# Minibinder variants against a putative acetyltransferase

The target is a putative acetyltransferase from Vibrionaceae.

Target sequence: MFLSGTGIVYAIVLKETMEVIGTVSFPKIENGEGLLGYWLGVPYWGNGYATEASSLLISYMKEHRGLTQLQVTHLADNARSRSVINKLGVTYKGNQINHLQGKEREVCVYISTL

Starting binder: HVKLISFEQIASKSPKRLSKRLFDLASEYSFEDESLAELILEAFQALLKGKDEEALEVIDEIKEEIEELQSEDEDDN

Co-folded model of the target and the binder:
């Protein structure tokens, strides 16, 4: 469920070409704790763009929006996201079952204190 | 190599008011639905380039996808 409805979504844009290559967002923000989400188009994988974009948004939120704790998740069967997430300097916390759209999904959860 | 542009910054250049709530919902669902994530990318690209008709068509597809996903929670009917 969306808390407060204060989600923040940004387009990730390559400066050189002005192409939109993905998104990065904080769909949930509560009490200084934020859940980070990102998605990058397949042609743009392997260049560090997701990590760069996530770091930019995290810095903005820390500096301007009171973010003090970061949470990042990925579906347990999505090992590709693990590589990007590890580069953010977060610590694996464990797995949990999330209800999304009435369905149970297992996710890997990572956290960091900012 | 990258910069971030908010939905509001992109949408403010469109002559038609667009729903931020729809994009927020779609972004959350995109963690689990790769095709929805690609539709979001297409919508942002079209909006950024000022291709309003193309953007609206993609947004309609996003709406349909979300509605279908949400209706799956209501069993058999």
């Amino acid at each position: 469920m969306f808390l407060s409805g204060t989600g923040i979504v940004y387009a990730i844009v390559l400066k050189e070409t002005m192409e939109v290559i993905g998104t990065v967002s904080f769909p949930k923000i509560e009490n200084g704790e934020g859940l980070l989400g990102y998605w990058l188009g397949v042609p743009y994988w392997g260049n560090g763009y997701a990590t760069e974009a996530s770091s930019l948004l995290i810095s903005y939120m820390k500096e301007h929006r009171g973010l003090t704790q970061l949470q990042v998740t990925h579906l347990a069967d999505n090992a590709r996201s693990r590589s990007v997430i590890n580069k953010l300097g977060v610590t694996y916390k464990g797995n949990q079952i999330n209800h999304l759209q009435g369905k149970e999904r297992e996710v890997c959860v990572y956290i960091s204190t900012l | 190599h990258v910069k971030l542009i908010s939905f509001e910054q992109i949408a403010s250049k469109s002559p038609k008011r667009l729903s931020k709530r729809l994009f927020d919902l779609a972004s959350e669902y995109s963690f689990e639905d790769e095709s929805l994530a690609e539709l979001i990318l297409e919508a942002f690209q079209a909006l950024l380039k000022g291709k309003d008709e193309e953007a609206l068509e993609v947004i309609d597809e996003i709406k349909e996808e979300i509605e279908e996903l949400q209706s799956e929670d209501e069993d058999d009917n």

All structures and binding outcomes here are computed predictions, and none has been tested by experiment.

## Variant 1

The starting binder is the first template, meaning the best design so far. What do E28→W, F31→Y, A37→I and I40→G do to it?

Predicted affinity is lower, so the template stays. The binder shifts, and its loop residue 31 trades target G37 for L100. In helix 3, I37 adds contact with target G41, but glycine at 40 removes a hydrophobic side chain and may loosen the helix.

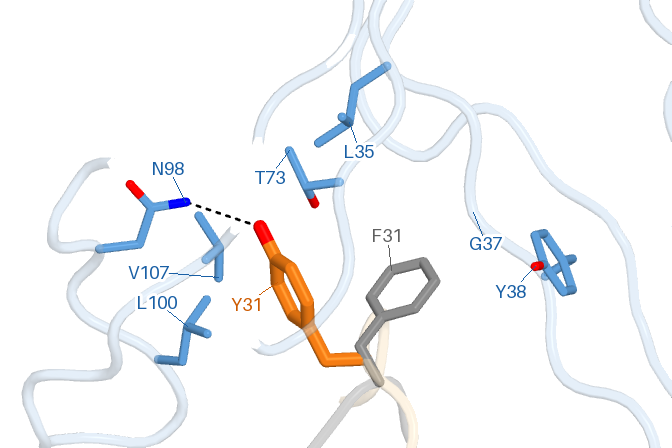
F31→Y near target G37 and L100, with the old side chain gray, the new one orange and target residues blue. In every panel, a dashed line is a polar contact in that particular model; the text counts only contacts that most of the models share.

## Variant 2

How does the template respond to I5→F, S27→E and Q45→F?

This variant is expected to be a weaker binder and is set aside. F5 keeps the strand's backbone pairing with target A11 and reaches M18. However, E27 gives up the hydrogen bond to target S25, and F45 cannot donate glutamine's bond to the target V20 backbone. Those polar losses may outweigh the added hydrophobic contact.

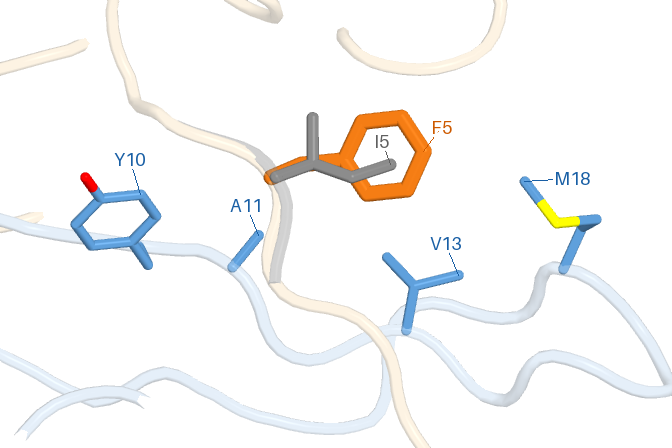
I5→F beside target A11, V13 and M18.

## Variant 3

What follows from L4→Y, S6→D and F7→L, in and just after the binder's strand?

Predicted affinity is far lower, and the template is retained. The variant cannot be placed reliably on the target, so its contacts are unknown. The original L4 fills a hydrophobic pocket of target Y10, I12, V24, A53, L56 and L57, which may not accommodate a bulky, partly polar tyrosine.

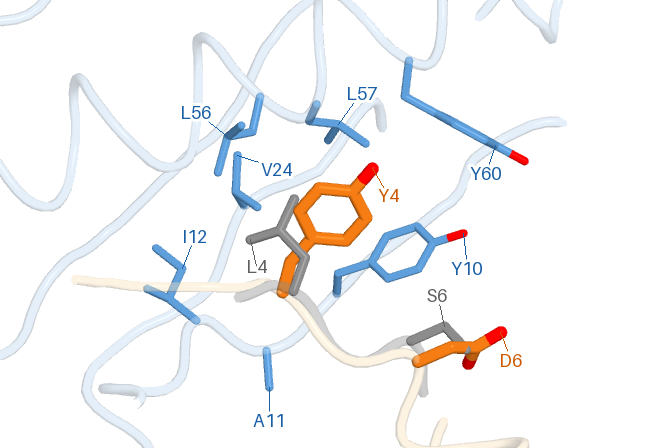
L4→Y and S6→D with target Y10, I12, L56 and L57.

## Variant 4

Do D24→L, E32→W and F44→M change the prediction?

Expected affinity is about the same, and the template stands. In helix 2, L24 settles against target G7, I8 and V9. W32 gains target L75 but forfeits the salt bridge to R105, while M44 lets go of target V9 and V20. Gains and losses may simply cancel.

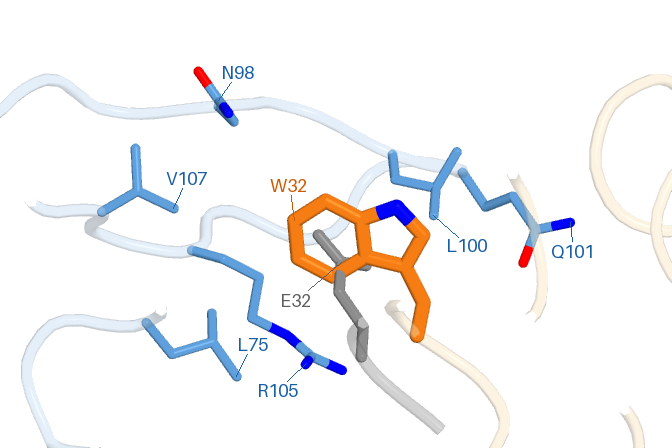
E32→W among target L75, L100 and R105.

## Variant 5

What is the effect of S6→V with L41→I?

The pair is expected to reduce affinity and is not kept. In the template, loop residue S6 touches target Y10, and L41 in helix 3 rests on target I21, G22 and W39. Both replacements branch close to the backbone, which could disturb either fit, but the variant's placement is too uncertain to tell.

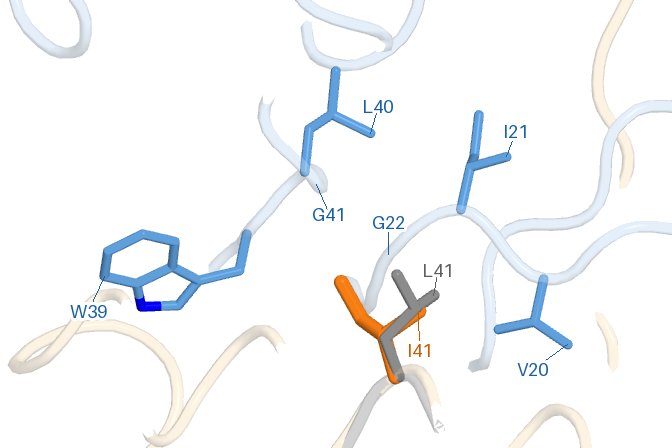
L41→I with target I21, G22 and W39.

## Variant 6

How do E34→I and F44→W, both in helix 3, fare?

Predicted affinity falls, leaving the template in place. I34 loses glutamate's contact with target W39. W44 holds target V20 and T23 but no longer meets V9 or A11, suggesting that the larger ring fits this patch less well.

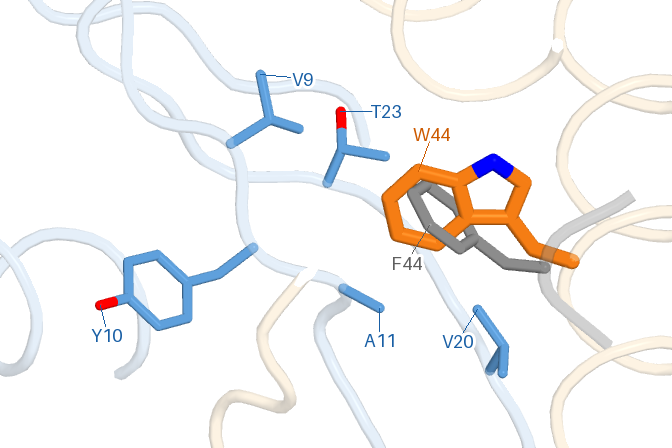
F44→W near target V9, A11, V20 and T23.

## Variant 7

What happens with I5→T, A37→F, E38→V and L41→Y?

A weaker binder is expected, so none is carried forward. T5 keeps its backbone pairing but loses target V13. F37 adds target I21 and G41, while Y41 hydrogen-bonds to target E19. Both V38 and Y41 leave target W39, however, and the new contacts apparently fail to compensate.

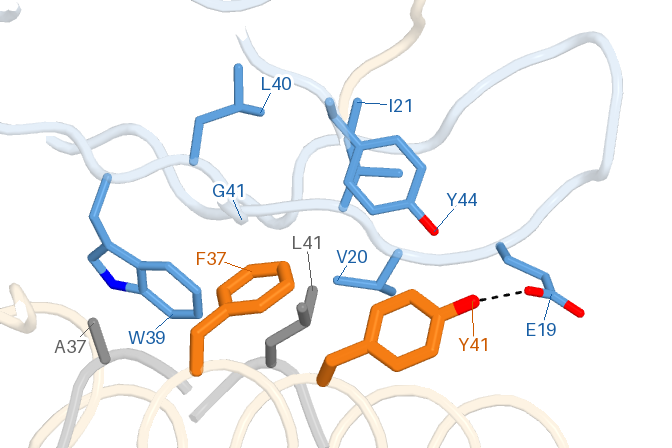
L41→Y and A37→F around target E19, I21 and W39.

## Variant 8

Where do K3→H, L4→M, E38→I and E72→D leave the design?

Its predicted affinity is lower, and the template is unchanged. Each mutation sheds something: H3 loses target M18, M4 loses target I12, and I38 loses target W39. In helix 4, the shorter D72 no longer forms a salt bridge with target K103. No single loss can be assigned the blame.

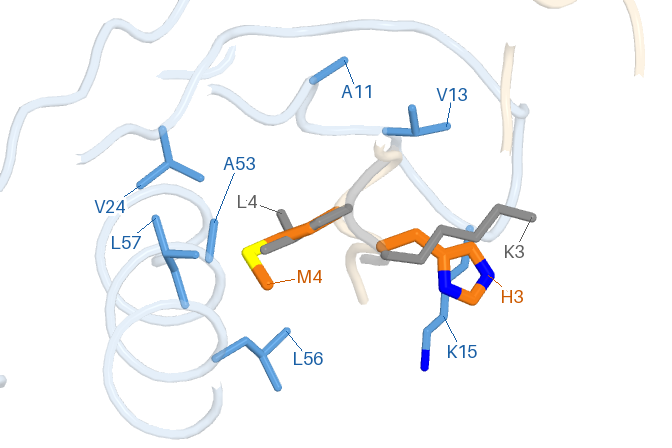
L4→M and K3→H with target V13, K15, V24 and L56.

## Variant 9

What comes of H1→Y, L4→I, E32→D and Q45→G?

Together they are expected to reduce affinity, and they are dropped. The binder shifts. Y1 preserves histidine's contacts, but I4 loses target I12 and V24, and D32 loses the salt bridge to target R105. G45 removes the hydrogen bond to target V20 and may weaken helix 3, whose F44 slips off target A11 and T23.

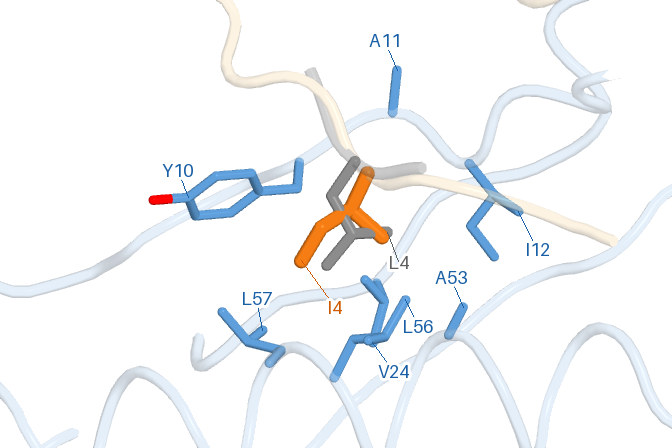
L4→I amid target Y10, I12, V24 and L57.

## Variant 10

How does the template take K3→M, I5→L, S27→L and E34→D?

The result is expected to be a stronger binder and becomes the new template. M3 adds side-chain contact with target V13 while keeping K15 and M18, and L5 maintains the strand pairing. L27 trades the hydrogen bond to target S25 for nonpolar contact spanning G7 and V9. D34 accepts a hydrogen bond from target W39. Better hydrophobic coverage and this bond plausibly share the credit.

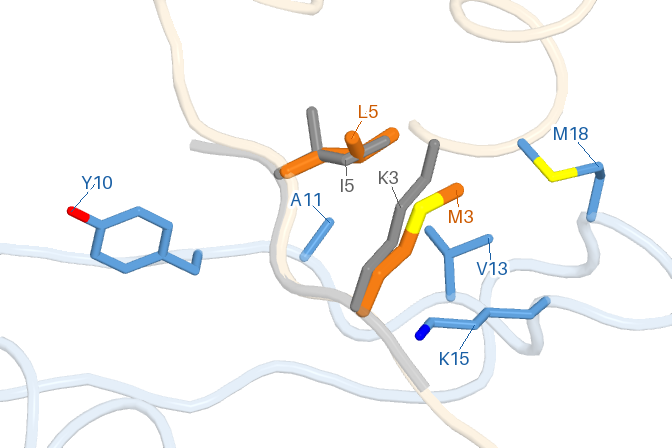
K3→M and I5→L along target A11, V13, K15 and M18.

## Variant 11

What do L4→I, S6→G and A37→M bring?

Predicted affinity is higher, and all three enter the template. M37 extends from target W39 to T23, and binder A26 gains target V9. The other two mutations reduce contact: I4 loses target I12 and V24, and G6 only grazes target V9 and Y10. Glycine may let the neighboring helices settle differently. Since L4→I also appears in variant 9, its own contribution is unclear.

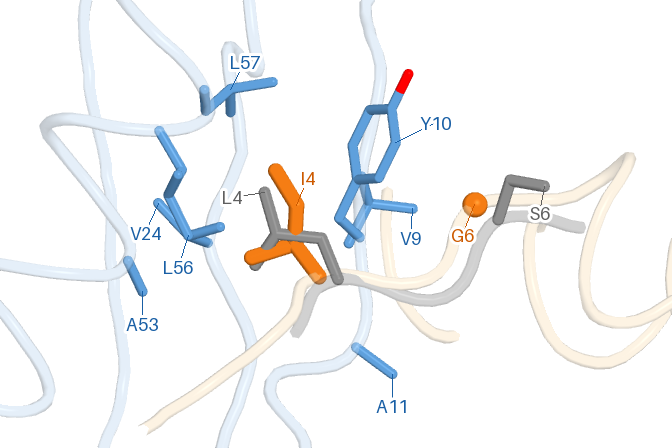
L4→I and S6→G near target Y10, A53, L56 and L57.

## Variant 12

What is the outcome of I4→Y with E32→D?

This variant is expected to be a weaker binder, so the template holds. Y4 touches target Y10 and L56 but not A53 or L57, consistent with a ring that cannot seat in the pocket. D32 still touches target Q101 but loses the hydrogen bond that E32 makes there in this template.

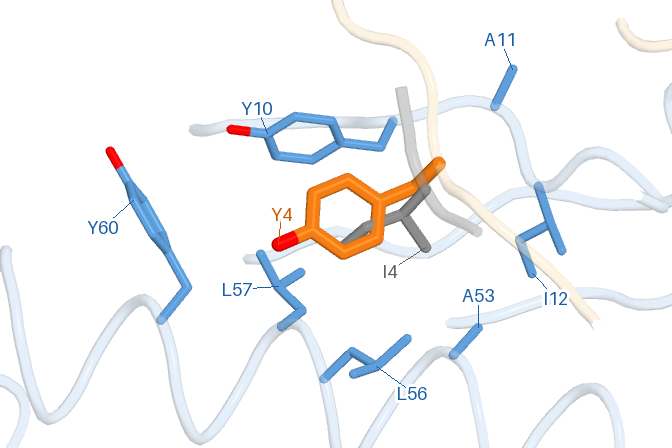
I4→Y with target Y10, A53, L56 and L57.

## Variant 13

How do V2→I, E32→R, E38→M and L48→F compare with the template?

They are expected to reduce affinity and are left behind. I2 adds target V13 and L14, F48 adds target V20, and M38 stays on target W39. Yet R32 loses the hydrogen bond to target Q101, and binder Q45 loses its bond to the target M18 backbone. Extra bulk seems a poor exchange for these bonds.

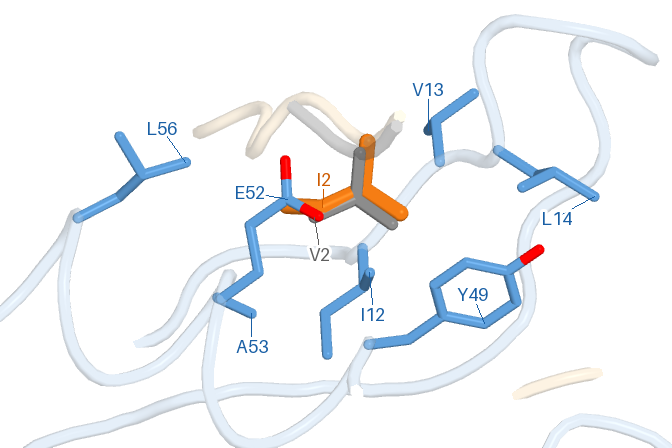
V2→I among target I12, V13, L14 and Y49.

## Variant 14

What results from M3→E, F23→L, E32→Q and E38→R?

Predicted affinity drops sharply, and the template remains. E3 keeps the backbone pairing and touches target K15, but its side chain abandons V13 and M18, nonpolar neighbors that probably suit methionine better. Q32 loses the bond to target Q101, while L23 and R38 retain target V9 and W39, respectively.

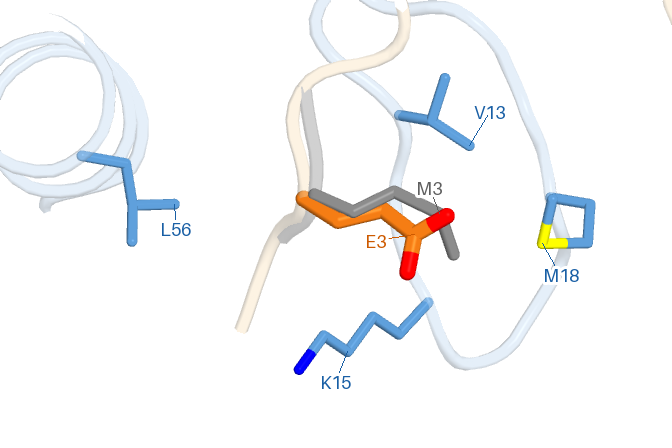
M3→E beside target V13, K15 and M18.

## Variant 15

What does the combination L5→M, E38→M and Q45→Y do?

It is expected to be a much weaker binder and is discarded. M5 and M38 keep their predecessors' contacts, although binder L48 loses target V13. Y45 lies against target E19 and V20 without glutamine's hydrogen bonds to the M18 and V20 backbone. That loss is a likely contributor, though it is not tested alone.

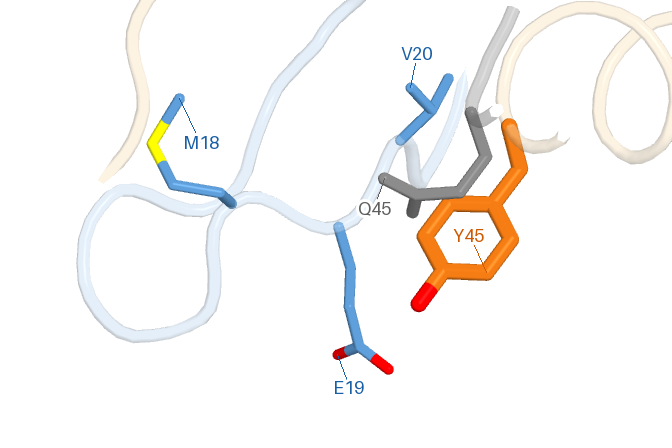
Q45→Y at target M18, E19 and V20.

## Variant 16

How does the design fare with H1→Y, L5→V, D34→T and Q45→L?

Predicted affinity is much lower, so the template carries on. Y1 and V5 preserve the existing contacts. T34 still touches target W39 and L45 still touches target V20, but both lose their hydrogen bonds. Proximity alone does not appear to replace these polar anchors.

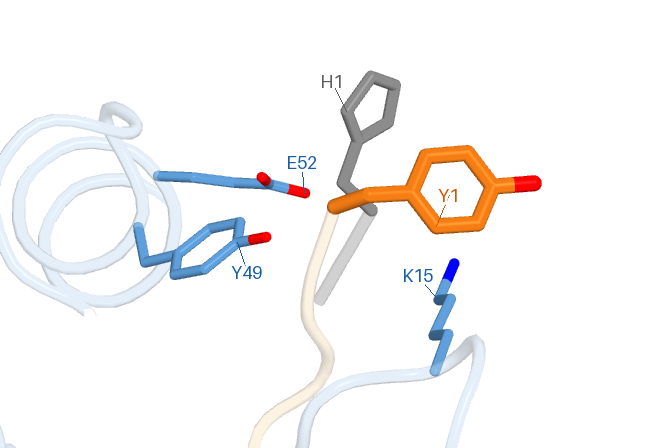
H1→Y near target K15, Y49 and E52.

## Variant 17

What do H1→S and F31→G mean for the design?

They are expected to enhance affinity, and this variant becomes the template. S1 keeps its backbone pairing with target K15 and switches its other backbone hydrogen bond from target E52 to E16. Binder V2 gains target L14. G31 gives up target G37, Y38 and W39, and binder E32 loses its bond to target Q101. The contacts do not readily explain the improvement.

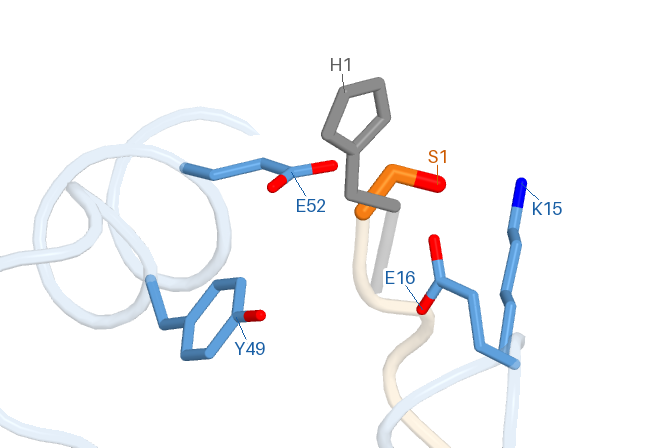
H1→S with target K15, E16 and E52.

## Variant 18

What happens on introducing V2→N and S30→V?

A far weaker binder is expected, and the template is kept. Polar N2 loses valine's contacts with target I12, L14, Y49 and A53. The binder moves, and its S1 and M3 lose their backbone bonds to the target. Residue 30 makes little contact before or after, so the likelier cause is the loss of a hydrophobic anchor at position 2.

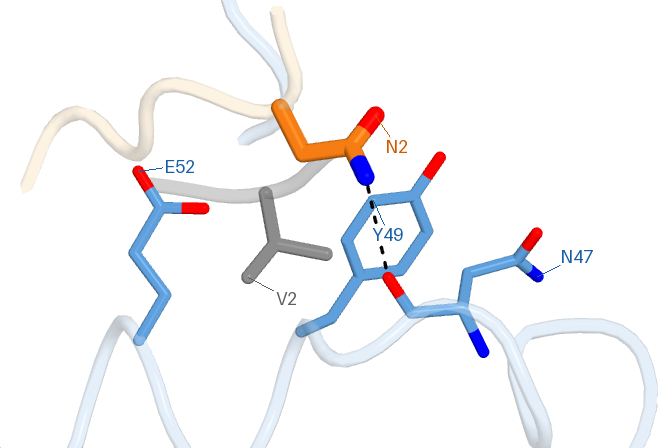
V2→N near target Y49 and E52, with the old binder laid onto the new pose.

## The best design

Variant 17 is the best overall, with a confidently modelled interface and far higher predicted affinity than the starting binder. It carries H1→S, K3→M, L4→I, I5→L, S6→G, S27→L, F31→G, E34→D and A37→M.

Final binder: SVMILGFEQIASKSPKRLSKRLFDLALEYSGEDDSLMELILEAFQALLKGKDEEALEVIDEIKEEIEELQSEDEDDN

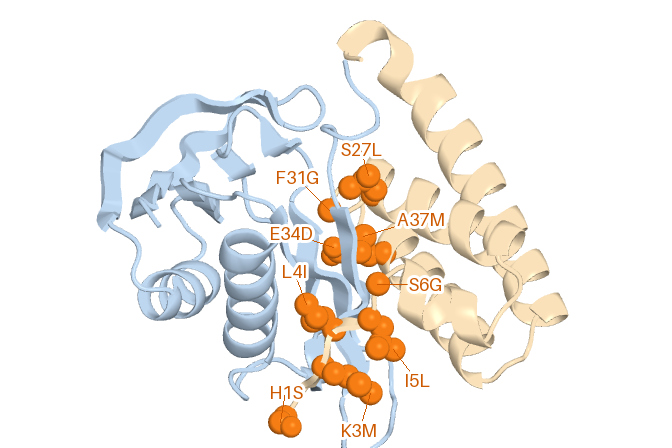
The final complex, with the target pale blue, the binder pale orange and side chains that differ from the start as orange spheres.

## What this target wants

Because mutations are always tested in groups, individual preferences are inferences. The predictions favor a binder whose first five residues pair through their backbone with target A11, V13 and K15. Small serine suits position 1. Valine at 2 and isoleucine or leucine at 4 fill hydrophobic sites between the target's strand and helix, while methionine at 3 and leucine at 5 cover target V13.

The binder's helices supply the rest. Nonpolar F23, A26 and L27 gather around target V9. M37 and L41 lie against target W39, F44 covers target A11 and V20, and L48 meets target V13. Two polar anchors are favored: aspartate at 34, bonding to target W39, and glutamine at 45, bonding to the target M18 and V20 backbone. The aromatic ring at 31 appears dispensable.

The predictions argue against asparagine at 2, glutamate at 3, tyrosine at 4 and larger rings at 41 or 44. Every variant replacing E38 or Q45 also has lower predicted affinity. Added hydrophobic contact is favored where it leaves the strand pairing and the polar anchors intact.